A phenylalanine exposed on a surface loop is the most distinctive feature of this site, with a strand lined by histidines beside it and a charged loop beyond. The target is a gamma-glutamylcyclotransferase AIG2-like domain-containing protein from leotiomyceta, and the binder is a nanobody. Nothing here was measured in a binding experiment: structures and effects alike are computed by a structure prediction model.

Target sequence: MSELPTPPPPPPPLVASSRKPSLEPPPVSKDQPPGAFLVYLLRYNGYPFNDHWAYLVESNTHPRKGARIHATGTVKDGFRLEVERLLDLDSTDNPPTDRTPLAWVDGKYVTEDVILGGGCHGLDSLPNCPLEQAMFKTEAPTKSLNSASEDSAGKAFKRIVQRDCQTWVVESAEQLAADGIFSQEVAAYLRAIKQ

Starting nanobody sequence: EVQLVESGGGLVQPGGSLRLSCVGSGRILRISNFGWYRQAPGQEPEFLARITYRGGTNYADSVKGRFTISRDLAKSTVYLQMDYLKPEDTAVYYCNADILFYPAEAWGQGTQVTVSS

Folding the sequences together gives this model.
Amino acid sequence: MSELPTPPPPPPPLVASSRKPSLEPPPVSKDQPPGAFLVYLLRYNGYPFNDHWAYLVESNTHPRKGARIHATGTVKDGFRLEVERLLDLDSTDNPPTDRTPLAWVDGKYVTEDVILGGGCHGLDSLPNCPLEQAMFKTEAPTKSLNSASEDSAGKAFKRIVQRDCQTWVVESAEQLAADGIFSQEVAAYLRAIKQ
Amino acid sequence: EVQLVESGGGLVQPGGSLRLSCVGSGRILRISNFGWYRQAPGQEPEFLARITYRGGTNYADSVKGRFTISRDLAKSTVYLQMDYLKPEDTAVYYCNADILFYPAEAWGQGTQVTVSS
């Protein structure tokens, strides 16, 4: 009675097409760390273009209210960073189509009063807390023009990567991870789902 | 691709009125600022009027008080009401959509306006 040796295990499959990271957001604890603020990704339907992305820093005392931080603008107006204070998701004329939790952010980076604009709804073009200051380290998209007049200095053709509102969120999330405010997993997730 | 279709151009006498329409695909008015421009032969395009996605308006000094931009979100249409028309208003009129959040814009093919006695 002889048993044949078990065949060697099959070779591992060739590199699967799993180069894309998980499309699930990293888990966010349901237990609020003391004094922390929940930051969401907001998505807005952009059809026929890519969706618009923004951060929402949600108030701890008023669910579904907070500060929205995003790159806004148009080709003709130029793009800029903007903070909308005391945004109310339930009364806004342009509600987001999706709200995905990203991270709890420590209260040393942001306060209730800042995100609620001291009780006054409004728009700011400048950061007003360390979280916003870290986000604003990433510039808004500029015009992406391949102008022949910009070649007058004798340089070879300059490759310009098109940046948009999603690019700003991905790049600023990478900056926040470098600053220790987001995890690397949050930044990787956003890069993976960028359209 | 976004398409804009202008209409309402034609021949009109000096002092007359004309209303241009620009029809865009469904959501474009909610995600764009719209503008009207004109170009006479051999000239640079001239900005006339703009309506933002929130409804705010701006006008060039050359047409302020005579031209009115408006929109109907339900019909996905932007209008240019032109009153007290003069021969120098003769041009091809273009509608433009400047897309919010995204580095893109769209232009219509133009509609001819001719002001002549």

Numbering runs sequentially along each chain as shown, not by an antibody scheme. The phenylalanine is the target's Phe49. In the starting model it meets the nanobody's Val2 and several residues of the third binding loop (CDR3), among them Ile99, Tyr102 and Ala104. Phe101 of the same loop lies against the target's His52, His70, Thr72 and Cys165. Toward the charged loop, binder Asp98 and Glu105 engage the target's Thr74 to Lys76, and Arg50 pairs with its Asp77. Each variant below is built on the best design so far and compared with it.

### Variant 1: Phe101→Tyr

The substitution is in the middle of CDR3. Phe101 packs against the target's His52, His70, Thr72 and Cys165, and its backbone hydrogen-bonds to the backbone of Gly73.

Here is the call for Phe101→Tyr: predicted binding is up, and the substitution is carried forward. Tyr101 keeps the backbone bond and the packing on His52, His70 and Thr72, though not on Cys165. A likely reason is that tyrosine stays aromatic while its hydroxyl suits a surface containing polar histidines.

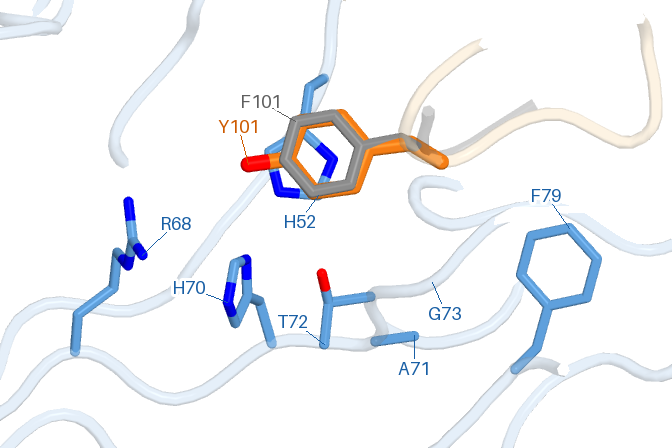
Close-up of Phe101→Tyr, with the old side chain in gray, the new one in orange and target residues, including His52, His70 and Thr72, in blue. In every panel, a dashed line is a polar contact in that particular model; the discussion ignores those that don't recur across predictions.

### Variant 2: Tyr102→His with Ala104→Val

Both substitutions are in CDR3. Tyr102 packs on the target's Phe49, Asn50 and Asp164, and its side chain hydrogen-bonds to the backbone of Asn50 and Asp51. Ala104 rests on Phe49.

With Tyr102→His and Ala104→Val, binding comes out stronger than for the running best in the prediction, and both are kept. His102 still packs on Phe49 and Asn50 and bonds to the Asn50 backbone; Val104 stays on Phe49. The contacts at 102 shrink slightly, so they do not explain the gain. Valine's larger nonpolar surface against Phe49 may contribute, but the two effects are not separated.

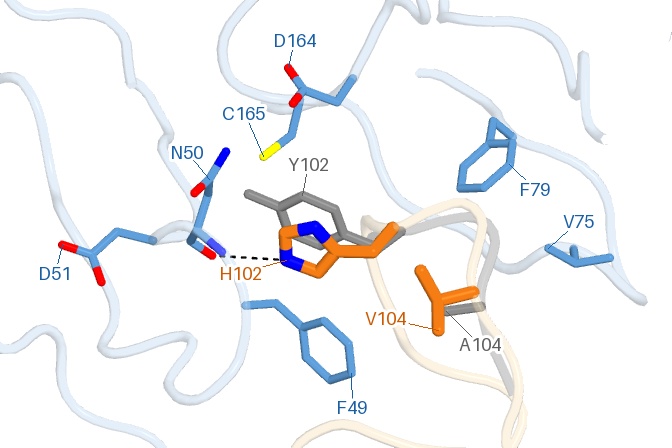
Close-up of Tyr102→His and Ala104→Val, with the target's Phe49, Asn50 and Asp164 among the residues drawn.

### Variant 3: Phe34→Ile with Thr57→Ile

Phe34 belongs to the first binding loop (CDR1) and Thr57 to the second (CDR2). Neither has a steady contact with the target.

Quick pass on Phe34→Ile with Thr57→Ile: the pair seems to help predicted binding, and both isoleucines are carried forward. They too make no steady target contact. Elsewhere, binder Arg54 gains a salt bridge with the target's Asp93, while Asn33 loses its hydrogen bond to Asp77. The new charge pairing may account for part of the gain, but the contacts do not show how either substitution brings it about.

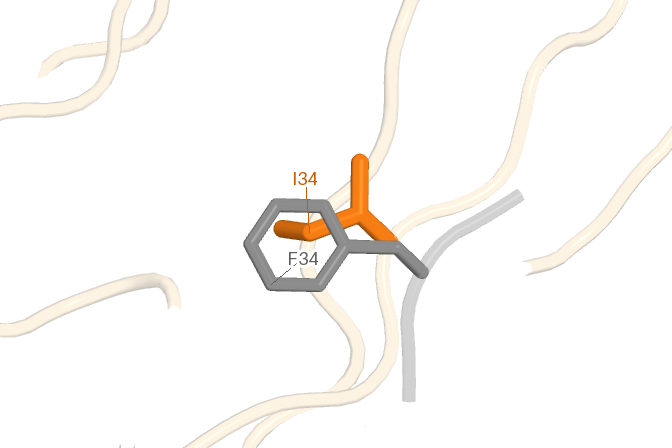
Close-up of Phe34→Ile, where no target residue is close enough to be drawn.

### Variant 4: Arg54→Val with Asp98→Asn

Arg54, in CDR2, forms a salt bridge with the target's Asp93. Asp98, in CDR3, packs on Thr74 and Lys76; its side chain hydrogen-bonds to Thr74 and to the backbone of Val75 and Lys76, although the like-charged Asp77 is close by.

Carrying Arg54→Val and Asp98→Asn, the binder forms a predicted interaction with the target that is much weaker than that of the running best. Neither is kept. The model gives no placement reliable enough for new contacts to be read. Both substitutions remove a charge, which probably costs attraction to Asp93 and Lys76, but their shares are unknown.

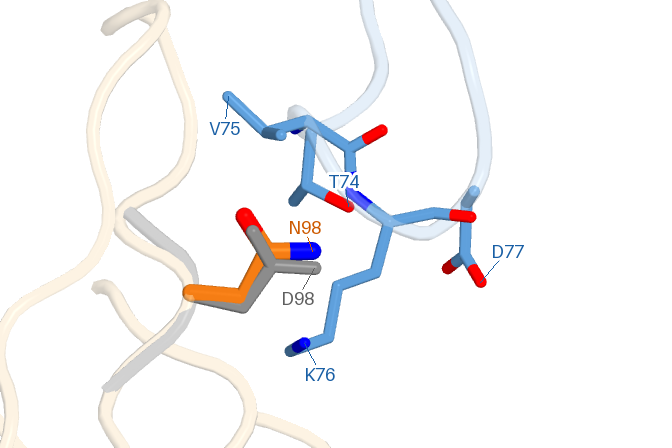
Close-up of Asp98→Asn, laid onto the earlier design's pose, near the target's Thr74, Val75, Lys76 and Asp77.

### Variant 5: Ile99→Lys

Ile99, in CDR3, packs its nonpolar side chain on the target's Phe49.

Here is the call for Ile99→Lys: predicted binding is sharply down, and isoleucine stays. No dependable pose is available for Lys99. As this is the only substitution, the loss belongs to it: a charged side chain is probably a poor replacement where a nonpolar one met an aromatic ring.

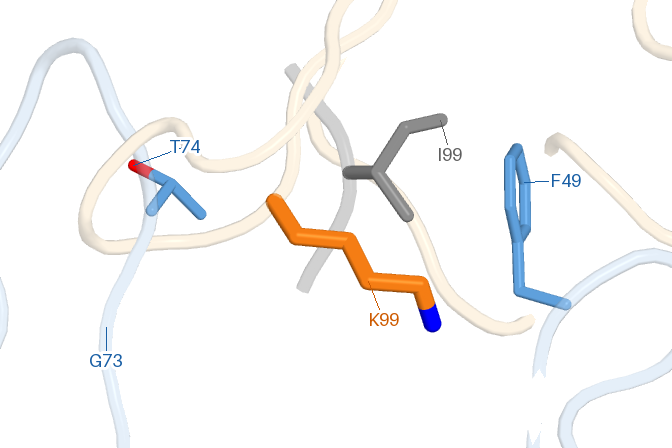
Close-up of Ile99→Lys, laid onto the earlier design's pose, near the target's Phe49, Gly73 and Thr74.

### Variant 6: Leu100→Val with Tyr101→Glu

These CDR3 neighbors differ in their reach. Leu100 has only marginal contact with the target's Thr72, Gly73 and Thr74. Tyr101 packs on His52, His70, Thr72 and Cys165, with its backbone bonded to that of Gly73.

With Leu100→Val and Tyr101→Glu, binding comes out far weaker than for the running best in the prediction, and both are dropped. The interface is not modelled confidently enough to list replacement contacts. Glutamate lacks the aromatic ring that filled this area, a plausible cause, though the valine was never tested alone.

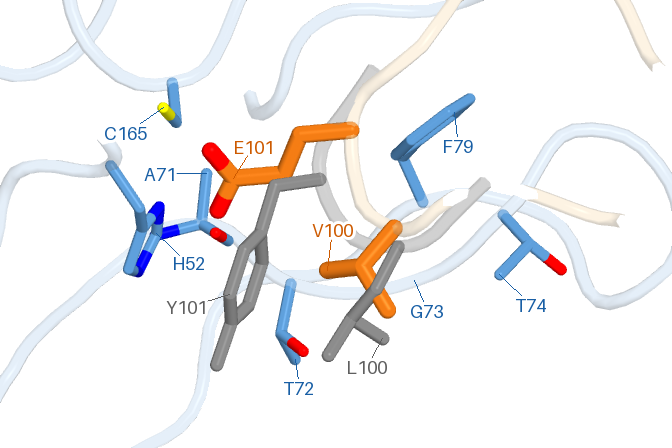
Close-up of Tyr101→Glu and Leu100→Val, laid onto the earlier design's pose, near the target's His52, Thr72, Gly73 and Cys165.

### Variant 7: Ile31→Arg

Ile31, in CDR1, packs on the target's Phe49.

Quick pass on Ile31→Arg: it seems to hurt predicted binding, and isoleucine is retained. The Arg31 side chain hydrogen-bonds to the backbone of the target's Asn45, Gly46 and Tyr47 and packs on Gly46. Binder Asn33 also regains its bond to Asp77, but Arg54 loses its salt bridge with Asp93. The new polar contacts apparently do not repay the lost nonpolar packing on Phe49 and the lost charge pairing.

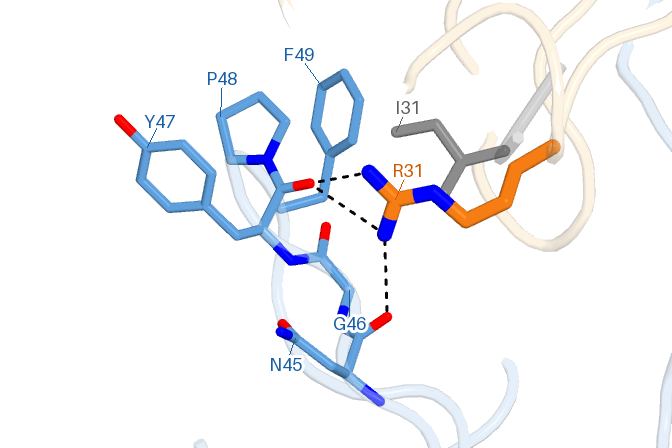
Close-up of Ile31→Arg, with the target's Asn45, Gly46, Tyr47 and Phe49 among the residues drawn.

### Variant 8: Arg27→Gly with Val104→Ala

Arg27, in CDR1, packs on the target's Asn45 and hydrogen-bonds to its backbone through the side chain. Val104, in CDR3, packs on Phe49.

Carrying Arg27→Gly and Val104→Ala, the binder forms a predicted interaction with the target that is weaker than that of the running best, so neither is adopted. Gly27 has no steady target contact, and Ala104 is left with only a slight approach to Val75. Both new residues are smaller, and the lost contacts fit the decline without dividing it between them.

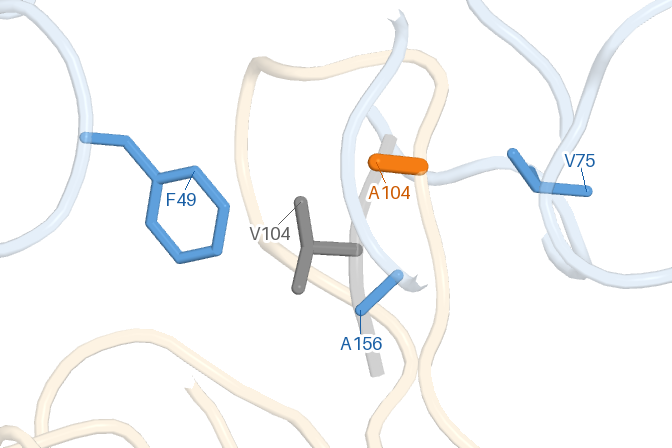
Close-up of Val104→Ala, with the target's Phe49, Val75 and Ala156 drawn.

### Variant 9: His102→Ser

His102, in CDR3, packs on the target's Phe49 and Asn50, and its side chain hydrogen-bonds to the Asn50 backbone.

Here is the call for His102→Ser: predicted binding is strongly down, and histidine remains. Ser102 makes only glancing contact with Phe49 and nearby residues, and the bond to Asn50 is gone. Neighboring Pro103 exchanges its packing on the target's Phe79 for Asp164. Serine is polar but small and has no ring, so it probably cannot replace the histidine's packing.

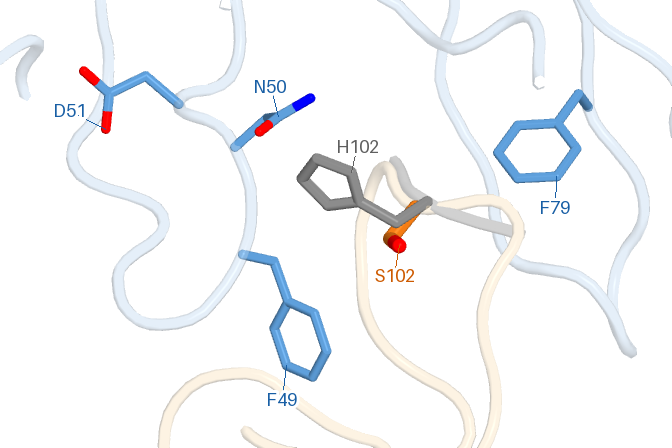
Close-up of His102→Ser, with the target's Phe49, Asn50, Asp51 and Phe79 drawn.

### Variant 10: Ile99→Ala with His102→Ser

Both CDR3 residues lie on the target's Phe49. Ile99 packs there, while His102 also packs on Asn50 and bonds to its backbone.

With Ile99→Ala and His102→Ser, binding comes out far weaker than for the running best in the prediction; neither is kept. Ala99 still packs on Phe49, but Ser102 makes only fringe contacts, the pose shifts and binder Val2 leaves Phe49. The serine alone was already very damaging, so the alanine's own effect remains unclear.

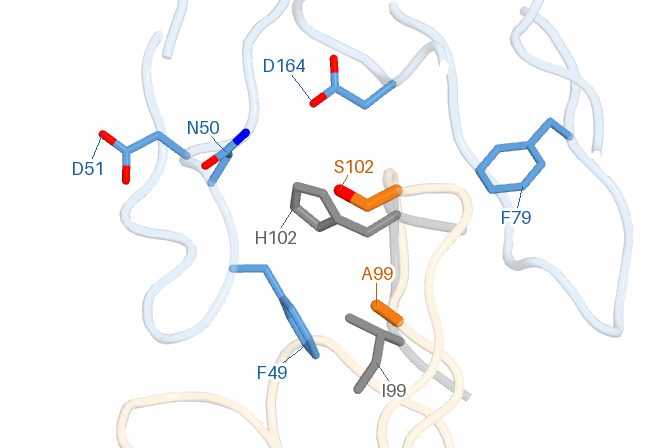
Close-up of His102→Ser and Ile99→Ala, with the target's Phe49, Asn50 and Asp164 among the residues drawn.

### Variant 11: Arg27→Gln with Tyr101→Arg

Arg27 packs on the target's Asn45 and hydrogen-bonds to its backbone. Tyr101 covers His52, His70, Thr72 and Cys165 while its backbone bonds to Gly73.

Quick pass on Arg27→Gln with Tyr101→Arg: the pair seems to hurt predicted binding badly, and both original residues stay. New contacts cannot be assigned with confidence. Replacing an aromatic ring with a charged, flexible chain at 101 is a likely contributor, but the glutamine may matter too.

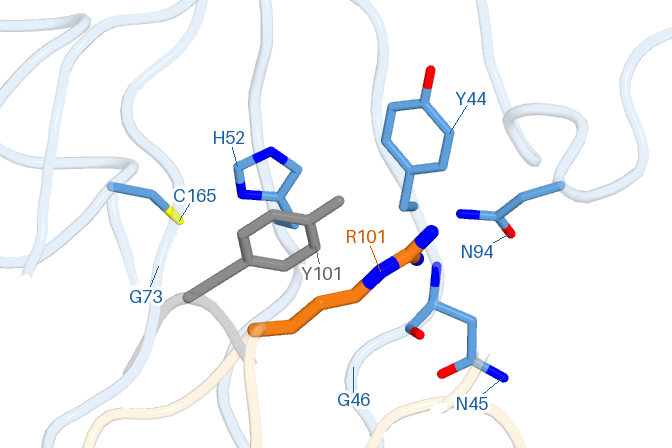
Close-up of Tyr101→Arg, laid onto the earlier design's pose, with the target's Asn45, His52, Gly73 and Cys165 among the residues drawn.

### Variant 12: Tyr101→Phe with His102→Tyr

These substitutions restore the starting residues at both positions, while Val104, Ile34 and Ile57 remain. Tyr101 packs on the target's His52, His70, Thr72 and Cys165; His102 packs on Phe49 and Asn50 and bonds to the Asn50 backbone.

Carrying Tyr101→Phe and His102→Tyr, the binder forms a predicted interaction with the target that is much weaker than that of the running best, and both are rejected. Phe101 loses Cys165 and Tyr102 loses its packing on Asn50, though the hydrogen bonds at both positions persist. Farther away, Arg54 releases Asp93 and Tyr37 leaves Lys76, while Asn33 regains Asp77. The lost salt bridge may contribute, but these local changes look modest for so large a drop.

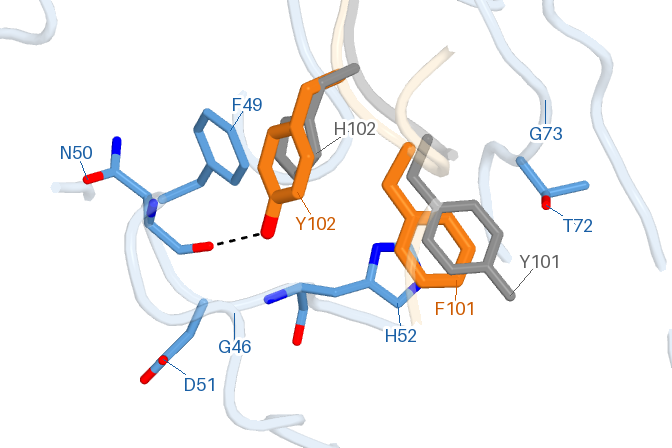
Close-up of Tyr101→Phe and His102→Tyr, with the old binder laid onto the new pose, near the target's Phe49, Asn50, His52 and Gly73.

### Variant 13: Asp98→Gly with Tyr101→Ile

Asp98 hydrogen-bonds to the target's Thr74 and to the backbone of Val75 and Lys76. Tyr101 packs across His52, His70, Thr72 and Cys165.

Here is the call for Asp98→Gly with Tyr101→Ile: predicted binding is steeply down, and neither goes forward. The resulting pose is too uncertain to interpret. Glycine has no side chain to make the aspartate's bonds, and isoleucine has no aromatic ring; either loss could plausibly matter.

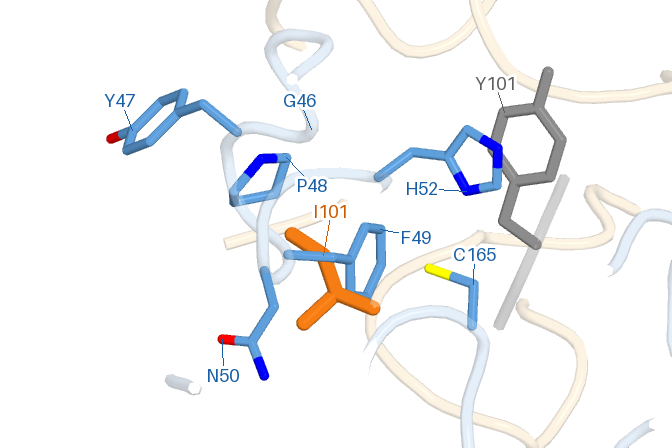
Close-up of Tyr101→Ile, laid onto the earlier design's pose, with the target's Phe49, His52 and Cys165 among the residues drawn.

### Variant 14: Asn33→Ser with Ile99→Tyr

Asn33, in CDR1, has only marginal contact with the target's Thr74 and Asp77. Ile99 packs on Phe49.

With Asn33→Ser and Ile99→Tyr, binding comes out far weaker than for the running best in the prediction, and both are set aside. Tyr99 still packs on Phe49, but the pose shifts: Ile31 leaves that phenylalanine and Arg54 loses Asp93, while Leu100 gains packing on Gly73. The bulkier tyrosine may disturb the fit, although the serine's part is not isolated.

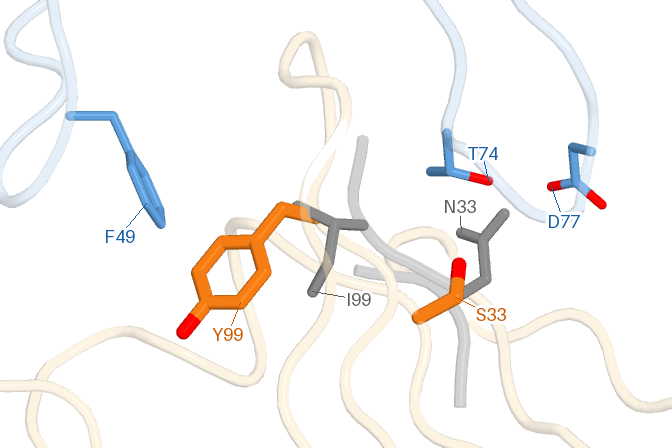
Close-up of Ile99→Tyr and Asn33→Ser, with the target's Phe49, Thr74 and Asp77 drawn.

### Variant 15: Asn96→Leu with Tyr101→Gln

Asn96, at the start of CDR3, only grazes the target's Lys76. Tyr101 has the broader contact, with His52, His70, Thr72 and Cys165.

Quick pass on Asn96→Leu with Tyr101→Gln: the pair seems to hurt predicted binding severely, and neither is retained. No new contacts can be trusted. Glutamine is polar but not aromatic, which suggests that polarity alone is not enough at 101; the leucine's effect is unknown.

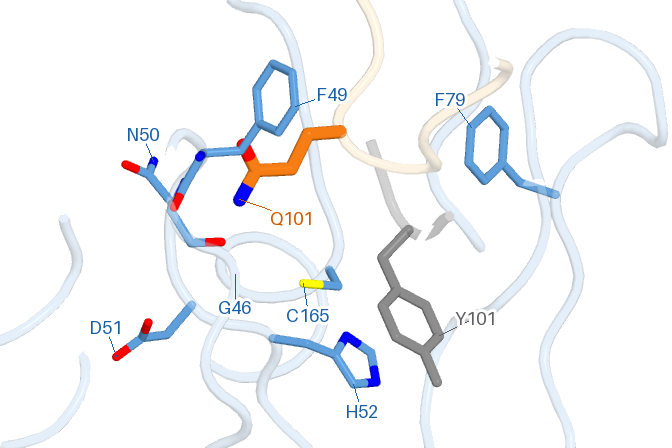
Close-up of Tyr101→Gln, laid onto the earlier design's pose, with the target's Phe49, His52 and Cys165 among the residues drawn.

### Variant 16: Arg27→Ser with Glu105→Gln

Arg27 packs on the target's Asn45 and bonds to its backbone. Glu105, late in CDR3, forms a salt bridge with Lys76.

Carrying Arg27→Ser and Glu105→Gln, the binder forms a predicted interaction with the target that is much weaker than that of the running best, so both are discarded. The model does not settle on a usable pose. Glutamine is uncharged and cannot form the salt bridge with Lys76, while serine is much shorter than arginine; the two losses cannot be ranked.

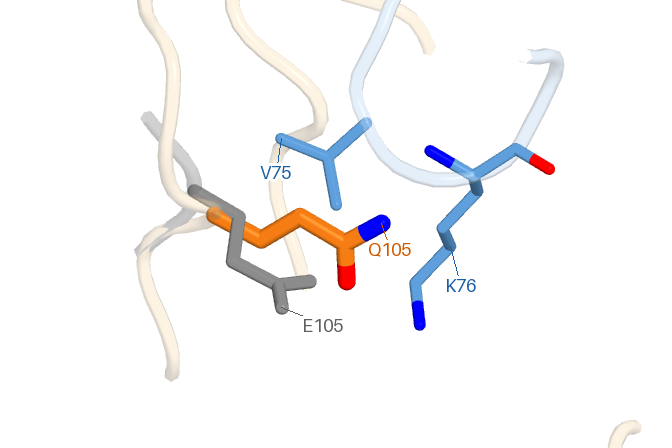
Close-up of Glu105→Gln, laid onto the earlier design's pose, near the target's Val75 and Lys76.

### The final design and what the target wants

The overall best is the design reached with variant 3, carrying Phe34→Ile, Thr57→Ile, Phe101→Tyr, Tyr102→His and Ala104→Val. It is predicted to bind far better than the start, with moderate confidence in the modelled interface.

Final nanobody sequence: EVQLVESGGGLVQPGGSLRLSCVGSGRILRISNIGWYRQAPGQEPEFLARITYRGGINYADSVKGRFTISRDLAKSTVYLQMDYLKPEDTAVYYCNADILYHPVEAWGQGTQVTVSS

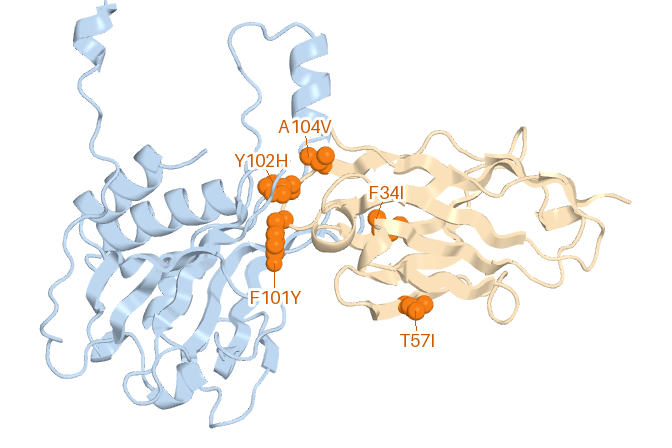
The whole final complex, with the target in pale blue, the binder in pale orange and the side chains that differ from the start as orange spheres.

The predictions favor a binder that covers the target's Phe49 with compact nonpolar side chains. Isoleucine suits binder positions 31 and 99, where arginine and lysine, respectively, are unfavorable on their own. Valine at 104 is favored, though only in combined tests. Position 102 prefers histidine, which packs on Phe49 and Asn50 and bonds to the Asn50 backbone; serine alone is a poor substitute.

Position 101 favors tyrosine against the histidine-lined strand. Its gain over phenylalanine is isolated, whereas the losses with glutamate, arginine, isoleucine and glutamine all came with a second substitution.

Around the rim, charge and hydrogen bonding appear to matter: aspartate at 98 and glutamate at 105 near the target's Lys76, arginine at 54 for Asp93, and arginine at 27 for Asn45. Changes there are best avoided, but each was tested only alongside another. Val2, Arg50 and Pro103 also contact the target in the model, but were never varied, so their importance remains an inference.